User: The target is Protein LHCP TRANSLOCATION DEFECT, from rosids.

Target sequence: MGMLAVEGSYDKMEALLNQNIHPVDILLMLAASEGDQPKIEELLRAGAVYDVKDADGRTAIDRAVNEEIKAFILGFSVQKA

Starting minibinder: SIKKLIKAFAKNFAPNPNHIDIFGELAGKLVAAKQGLPIKDPKKYLSREDIEEIISVASEVLSPESIERIKKYYGYNS

Co-folded model of the target and the binder:
């Protein structure tokens, strides 16, 4: 269920973009579920906010593929904030 | 349609030059998803025609400087 929104579902991406969520935050959610750490860093530097909730109430932290990605996002946000 | 969606979110990136490469990637992910291609690194899988379509739509909203950055992101040397 949580991985389905990432695996090329055009309808899910379209739904996220039609919600009141900035595209940068949508990309962060996708990168977190993909485990793409360099992309996550790039997005956070570009102003993505990890605690924005989608329509299901899930954030980029909730979507993170593993604990390493979760820790990276949280650590970066403390460092950047 | 995908063109309208790309154009709509390009406006969110237009005032912030740090976001132009991110726009290019999001637009690429959308096109790849529509075609059933892998979305993790869309520049590896999109055809030249797909990339040209993204650039064409973006040029309606984004500056010429931003368009050049998107071309560079996708490795366009035309």
């Amino acid at each position: 269920m949580g991985m389905l929104a990432v695996e090329g579902s055009y309808d899910k991406m379209e739904a996220l973009l039609n919600q009141n969520i900035h595209p940068v935050d949508i990309l962060l959610m996708l990168a977190a579920s993909e485990g793409d750490q360099p992309k996550i860093e790039e997005l956070l530097r570009a102003g993505a906010v990890y605690d924005v909730k989608d329509a299901d109430g899930r954030t980029a932290i909730d979507r993170a593929v593993n604990e390493e990605i979760k820790a990276f996002i949280l650590g970066f946000s403390v460092q950047k904030a | 349609s995908i063109k309208k969606l790309i154009k709509a979110f390009a406006k969110n990136f237009a005032p912030n030059p740090n976001h132009i490469d991110i726009f290019g990637e999001l637009a690429g992910k959308l096109v790849a998803a529509k075609q059933g291609l892998p979305i993790k690194d869309p520049k590896k899988y999109l055809s030249r025609e797909d990339i040209e379509e993204i650039i064409s739509v973006a040029s309606e909203v984004l500056s010429p400087e931003s368009i050049e950055r998107i071309k560079k992101y996708y490795g366009y040397n035309s």

All structures and binding outcomes here are computed predictions, not measurements.

What does the binder change H19L do?

Advisor: H19, in a loop, touches target A46 and hydrogen-bonds to its backbone. With leucine, the modelled interface is about as good as before. L19 makes no lasting target contact, which suggests the hydrogen bond contributes little.

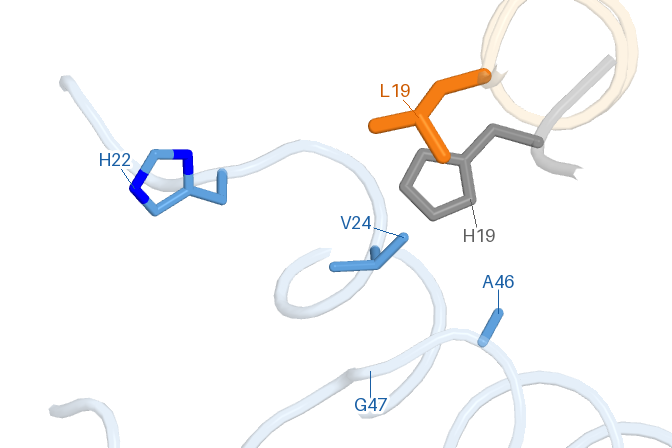
H19L near target H22, V24 and A46, with the old side chain gray, the new one orange and target residues blue. Here and below, any dashes link polar atoms that lie close in one sampled model; the description keeps to bonds found in a majority of the models.

User: What about A33E?

Advisor: A33, on binder helix 2, rests against target Y10. This design is expected to be a far weaker binder. No reliable bound arrangement emerges; glutamate may be too large for the spot and costly to shield from water.

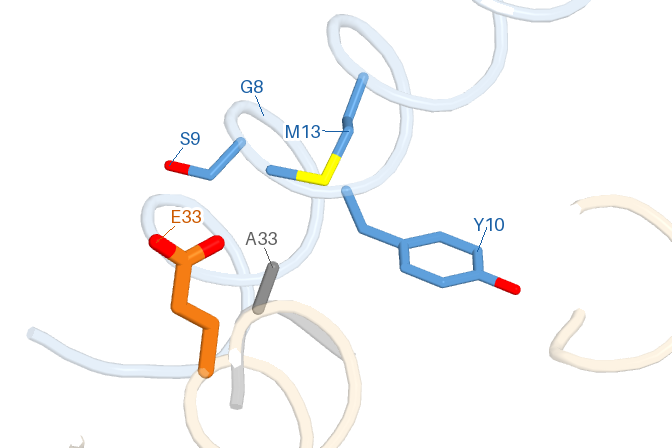
A33E beside target S9, Y10 and M13.

User: And the opposite charge, A33K?

Advisor: Lysine replaces the same methyl group beside target Y10, and the modelled interface deteriorates sharply. The binder's placement is again uncertain. Since both charges fare badly, the sign is probably not the issue.

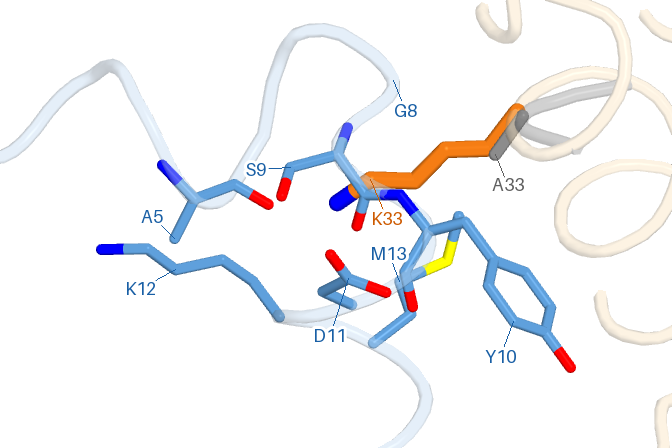
A33K overlaid on the working design's pose, near target Y10, D11 and M13.

User: How does K29L fare?

Advisor: K29, on helix 2, lies against target M13 and L27 and forms a salt bridge with target E34. The design is expected to be a weaker binder, and it has no dependable docking position. Leucine is nonpolar like lysine's stem but cannot pair with an acid, a likely cause.

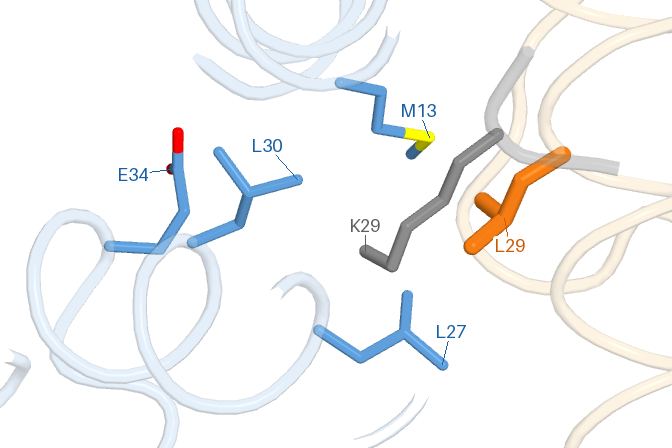
K29L among target M13, L27 and E34.

User: What happens with E25R?

Advisor: E25, on helix 2, forms a salt bridge with target K39 but sits near the like-charged target E42. With arginine, the modelled interface deteriorates. Its contacts cannot be assigned, though repulsion from K39 plausibly outweighs any attraction to E42.

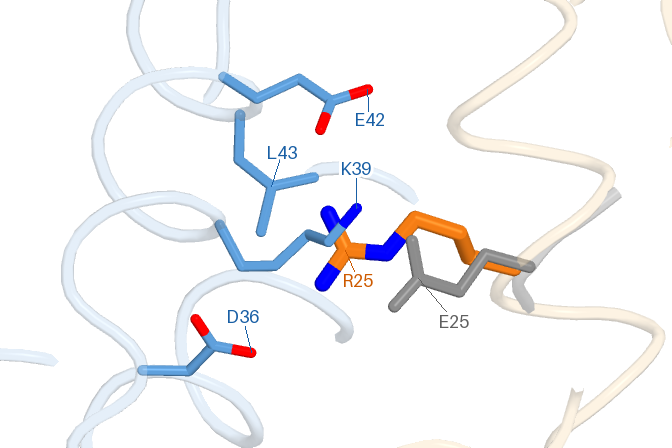
E25R overlaid on the working design's pose, near target K39 and E42.

User: Suppose position 33 takes a ring, A33Y?

Advisor: Tyrosine replaces the alanine touching target Y10, and a weaker binder is expected. The prediction settles on no clear complex. Tyrosine is uncharged, so bulk itself appears to be a problem here.

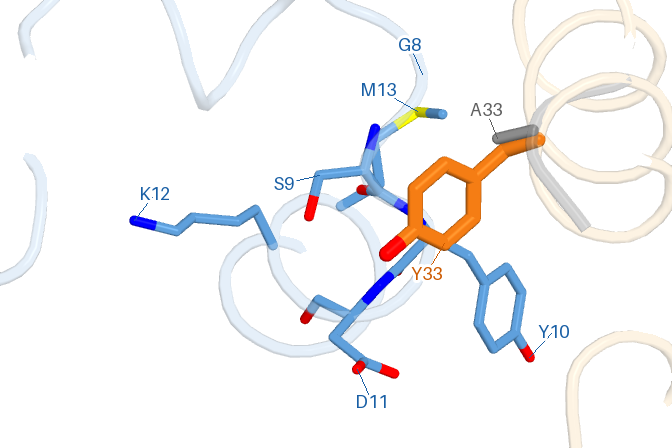
A33Y overlaid on the working design's pose, near target S9, Y10 and M13.

User: What does D21G do?

Advisor: D21, on helix 2, has no consistent target partner. The modelled interface is essentially unchanged. Glycine finds no partner either, so this side chain seems to matter little.

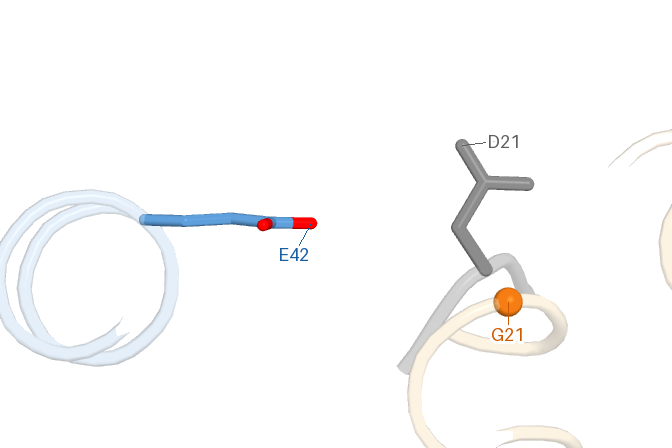
D21G with target E42.

User: And N16M?

Advisor: N16 is a loop residue without regular target contact. The design is expected to bind about equally well, so the change is not kept. Methionine reaches target H22, apparently adding little.

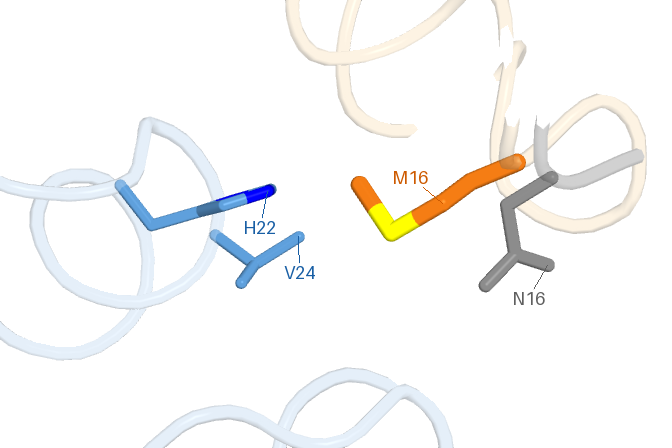
N16M near target H22 and V24.

User: How about I22N?

Advisor: I22, on helix 2, nestles against target V24, L27 and L43. The modelled interface deteriorates, leaving the binding geometry unresolved. A polar amide probably suits this hydrophobic patch poorly, giving up water without gaining hydrogen bonds.

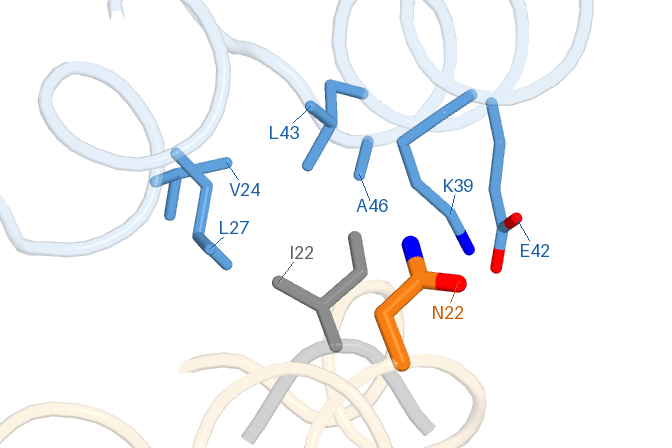
I22N overlaid on the working design's pose, near target V24, L27 and L43.

User: What comes of A33L?

Advisor: The alanine against target Y10 becomes a larger aliphatic residue. This design is expected to be a weaker binder, and it cannot be placed with confidence. Even a nonpolar replacement loses, supporting the idea that space is tight.

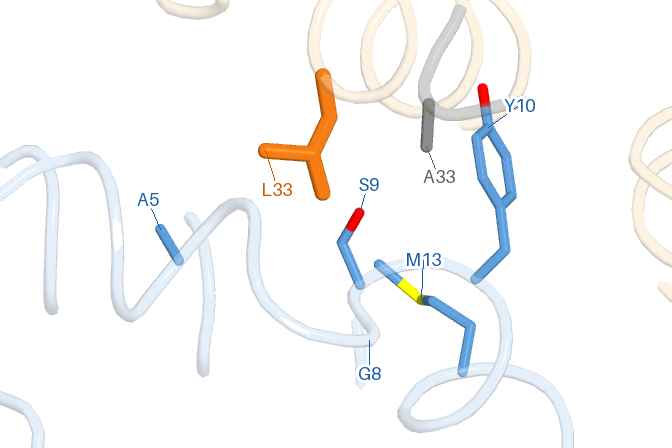
A33L beside target S9, Y10 and M13.

User: And I22L?

Advisor: The working design is still the starting sequence, with I22 against target V24, L27 and L43. With leucine, the modelled interface improves greatly, and this becomes the working design. L22 touches target L27 and L43 but not V24. The contacts alone do not explain the gain; leucine's different branching may fit better, and it generally favors helices more than isoleucine does.

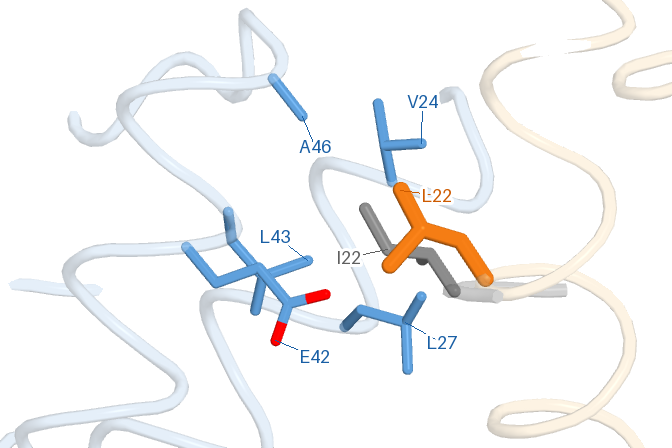
I22L among target V24, L27 and L43.

User: What does I39T do on that background?

Advisor: Binder I39, in a loop, touches target A5 and M13. The design is expected to be a stronger binder, so the change is kept. T39 retains the M13 contact and hydrogen-bonds to target E34, while binder L5 gains contact with target L17 and binder A33 with target M13. Threonine's methyl and hydroxyl groups may suit this partly polar surface.

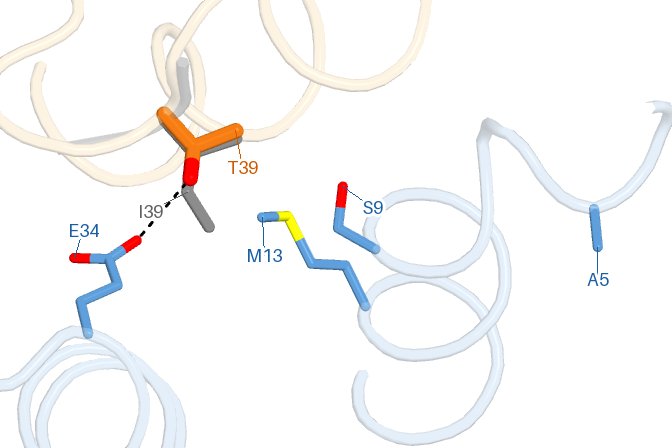
I39T near target A5, M13 and E34.

User: What about F13E?

Advisor: F13, on helix 1, covers target P23 and V24. The modelled interface deteriorates. Glutamate holds no steady contact, and the binder shifts: its I20 meets target E42 and A46, and its L22 meets target V24, but its I2, L5 and F9 lose target Y10, E14 and L17, respectively. The ring probably anchors helix 1 on a nonpolar surface.

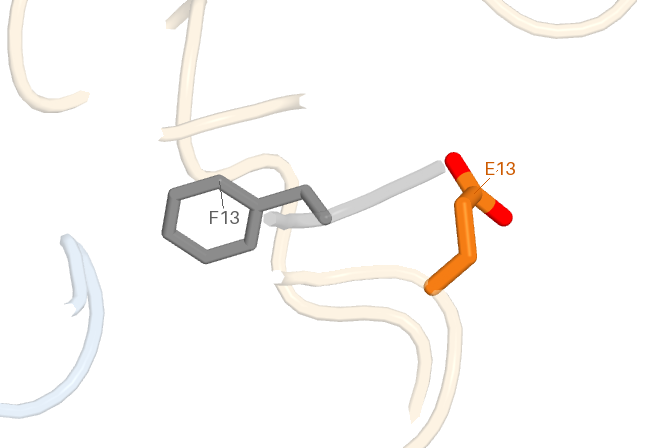
F13E with the old binder overlaid on the new pose and no target residue close enough to draw.

User: How does K34V fare?

Advisor: Binder K34, on helix 2, leans on target Y10. A much weaker binder is expected, with no trustworthy bound structure. Short, branched valine may fail to reach across the ring as lysine does, and may also destabilize the helix.

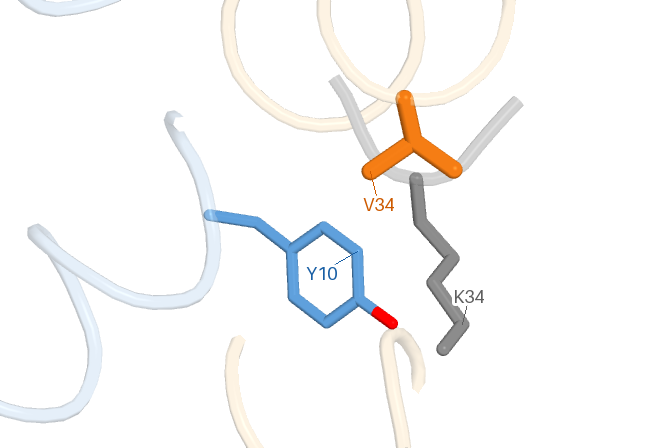
K34V beside target Y10.

User: What does N16M do now that the working design carries I22L and I39T?

Advisor: N16 still has no steady partner from its loop. This time the modelled interface improves, and the change is carried forward. M16 lies against target V24 instead of H22. Binder N12 gains contact with target H22, while binder T39 loses its hydrogen bond to target E34. Methionine may cover the nonpolar surface vacated after I22L, which would explain why its effect depends on the background.

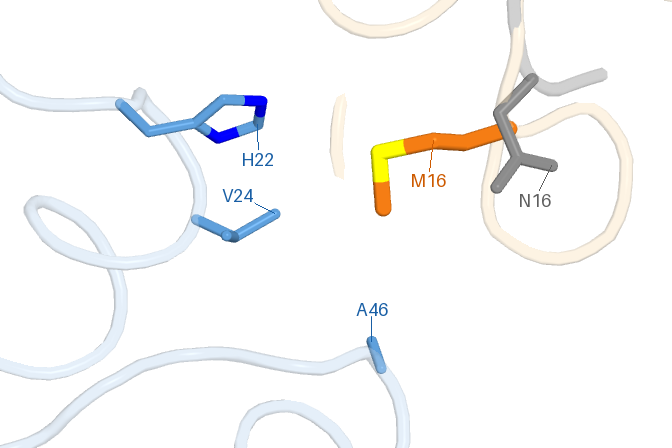
N16M near target H22, V24 and A46.

User: And L22H?

Advisor: L22, on helix 2, now contacts target L27, E42 and L43. The design is expected to be a far weaker binder. The new histidine touches target V24, L27 and L43. Binder M16 moves from target V24 to target H22, which binder N12 loses, and binder T39 regains its hydrogen bond to target E34. As with asparagine, burying polar atoms on this patch is the likely cost.

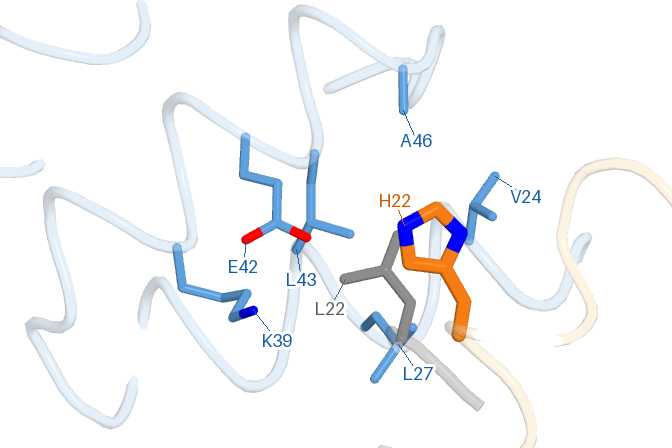
L22H among target V24, L27, E42 and L43.

User: Which design is best overall?

Advisor: The one combining I22L, I39T and N16M. It is expected to be a far stronger binder than the start, and its interface is predicted with confidence.

Final sequence: SIKKLIKAFAKNFAPMPNHIDLFGELAGKLVAAKQGLPTKDPKKYLSREDIEEIISVASEVLSPESIERIKKYYGYNS

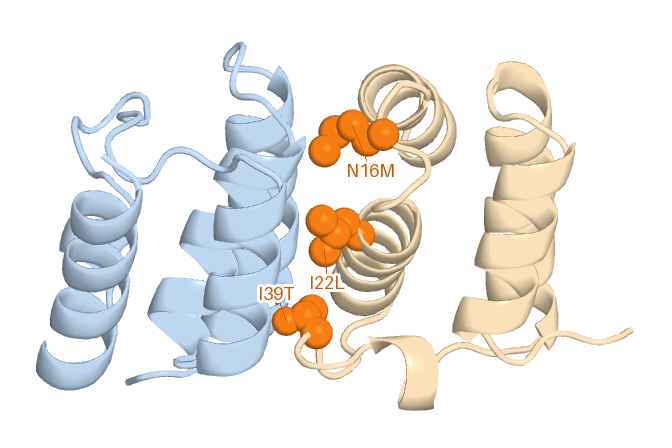
The final complex, with the target pale blue, the binder pale orange and the side chains from N16M, I22L and I39T as orange spheres.

User: What does this target want from a binder?

Advisor: The predictions favor a nonpolar center, with leucine at binder position 22 against target L27 and L43, and phenylalanine at 13 over target P23 and V24. They also favor threonine at 39 beside target M13 and, with L22 and T39 present, methionine at 16 on target V24. Binder F9, L26 and L30 extend the hydrophobic face, though no change tests them.

Around that center, the predictions favor keeping binder E25 and K29 paired with target K39 and E34, respectively, and a small alanine at 33 and a long lysine at 34 against target Y10. Binder positions 19 and 21 tolerate the changes tried. The choices to avoid are polar residues at 22, glutamate at 13, reversed charge at 25, loss of charge at 29, valine at 34, and bulky or especially charged side chains at 33.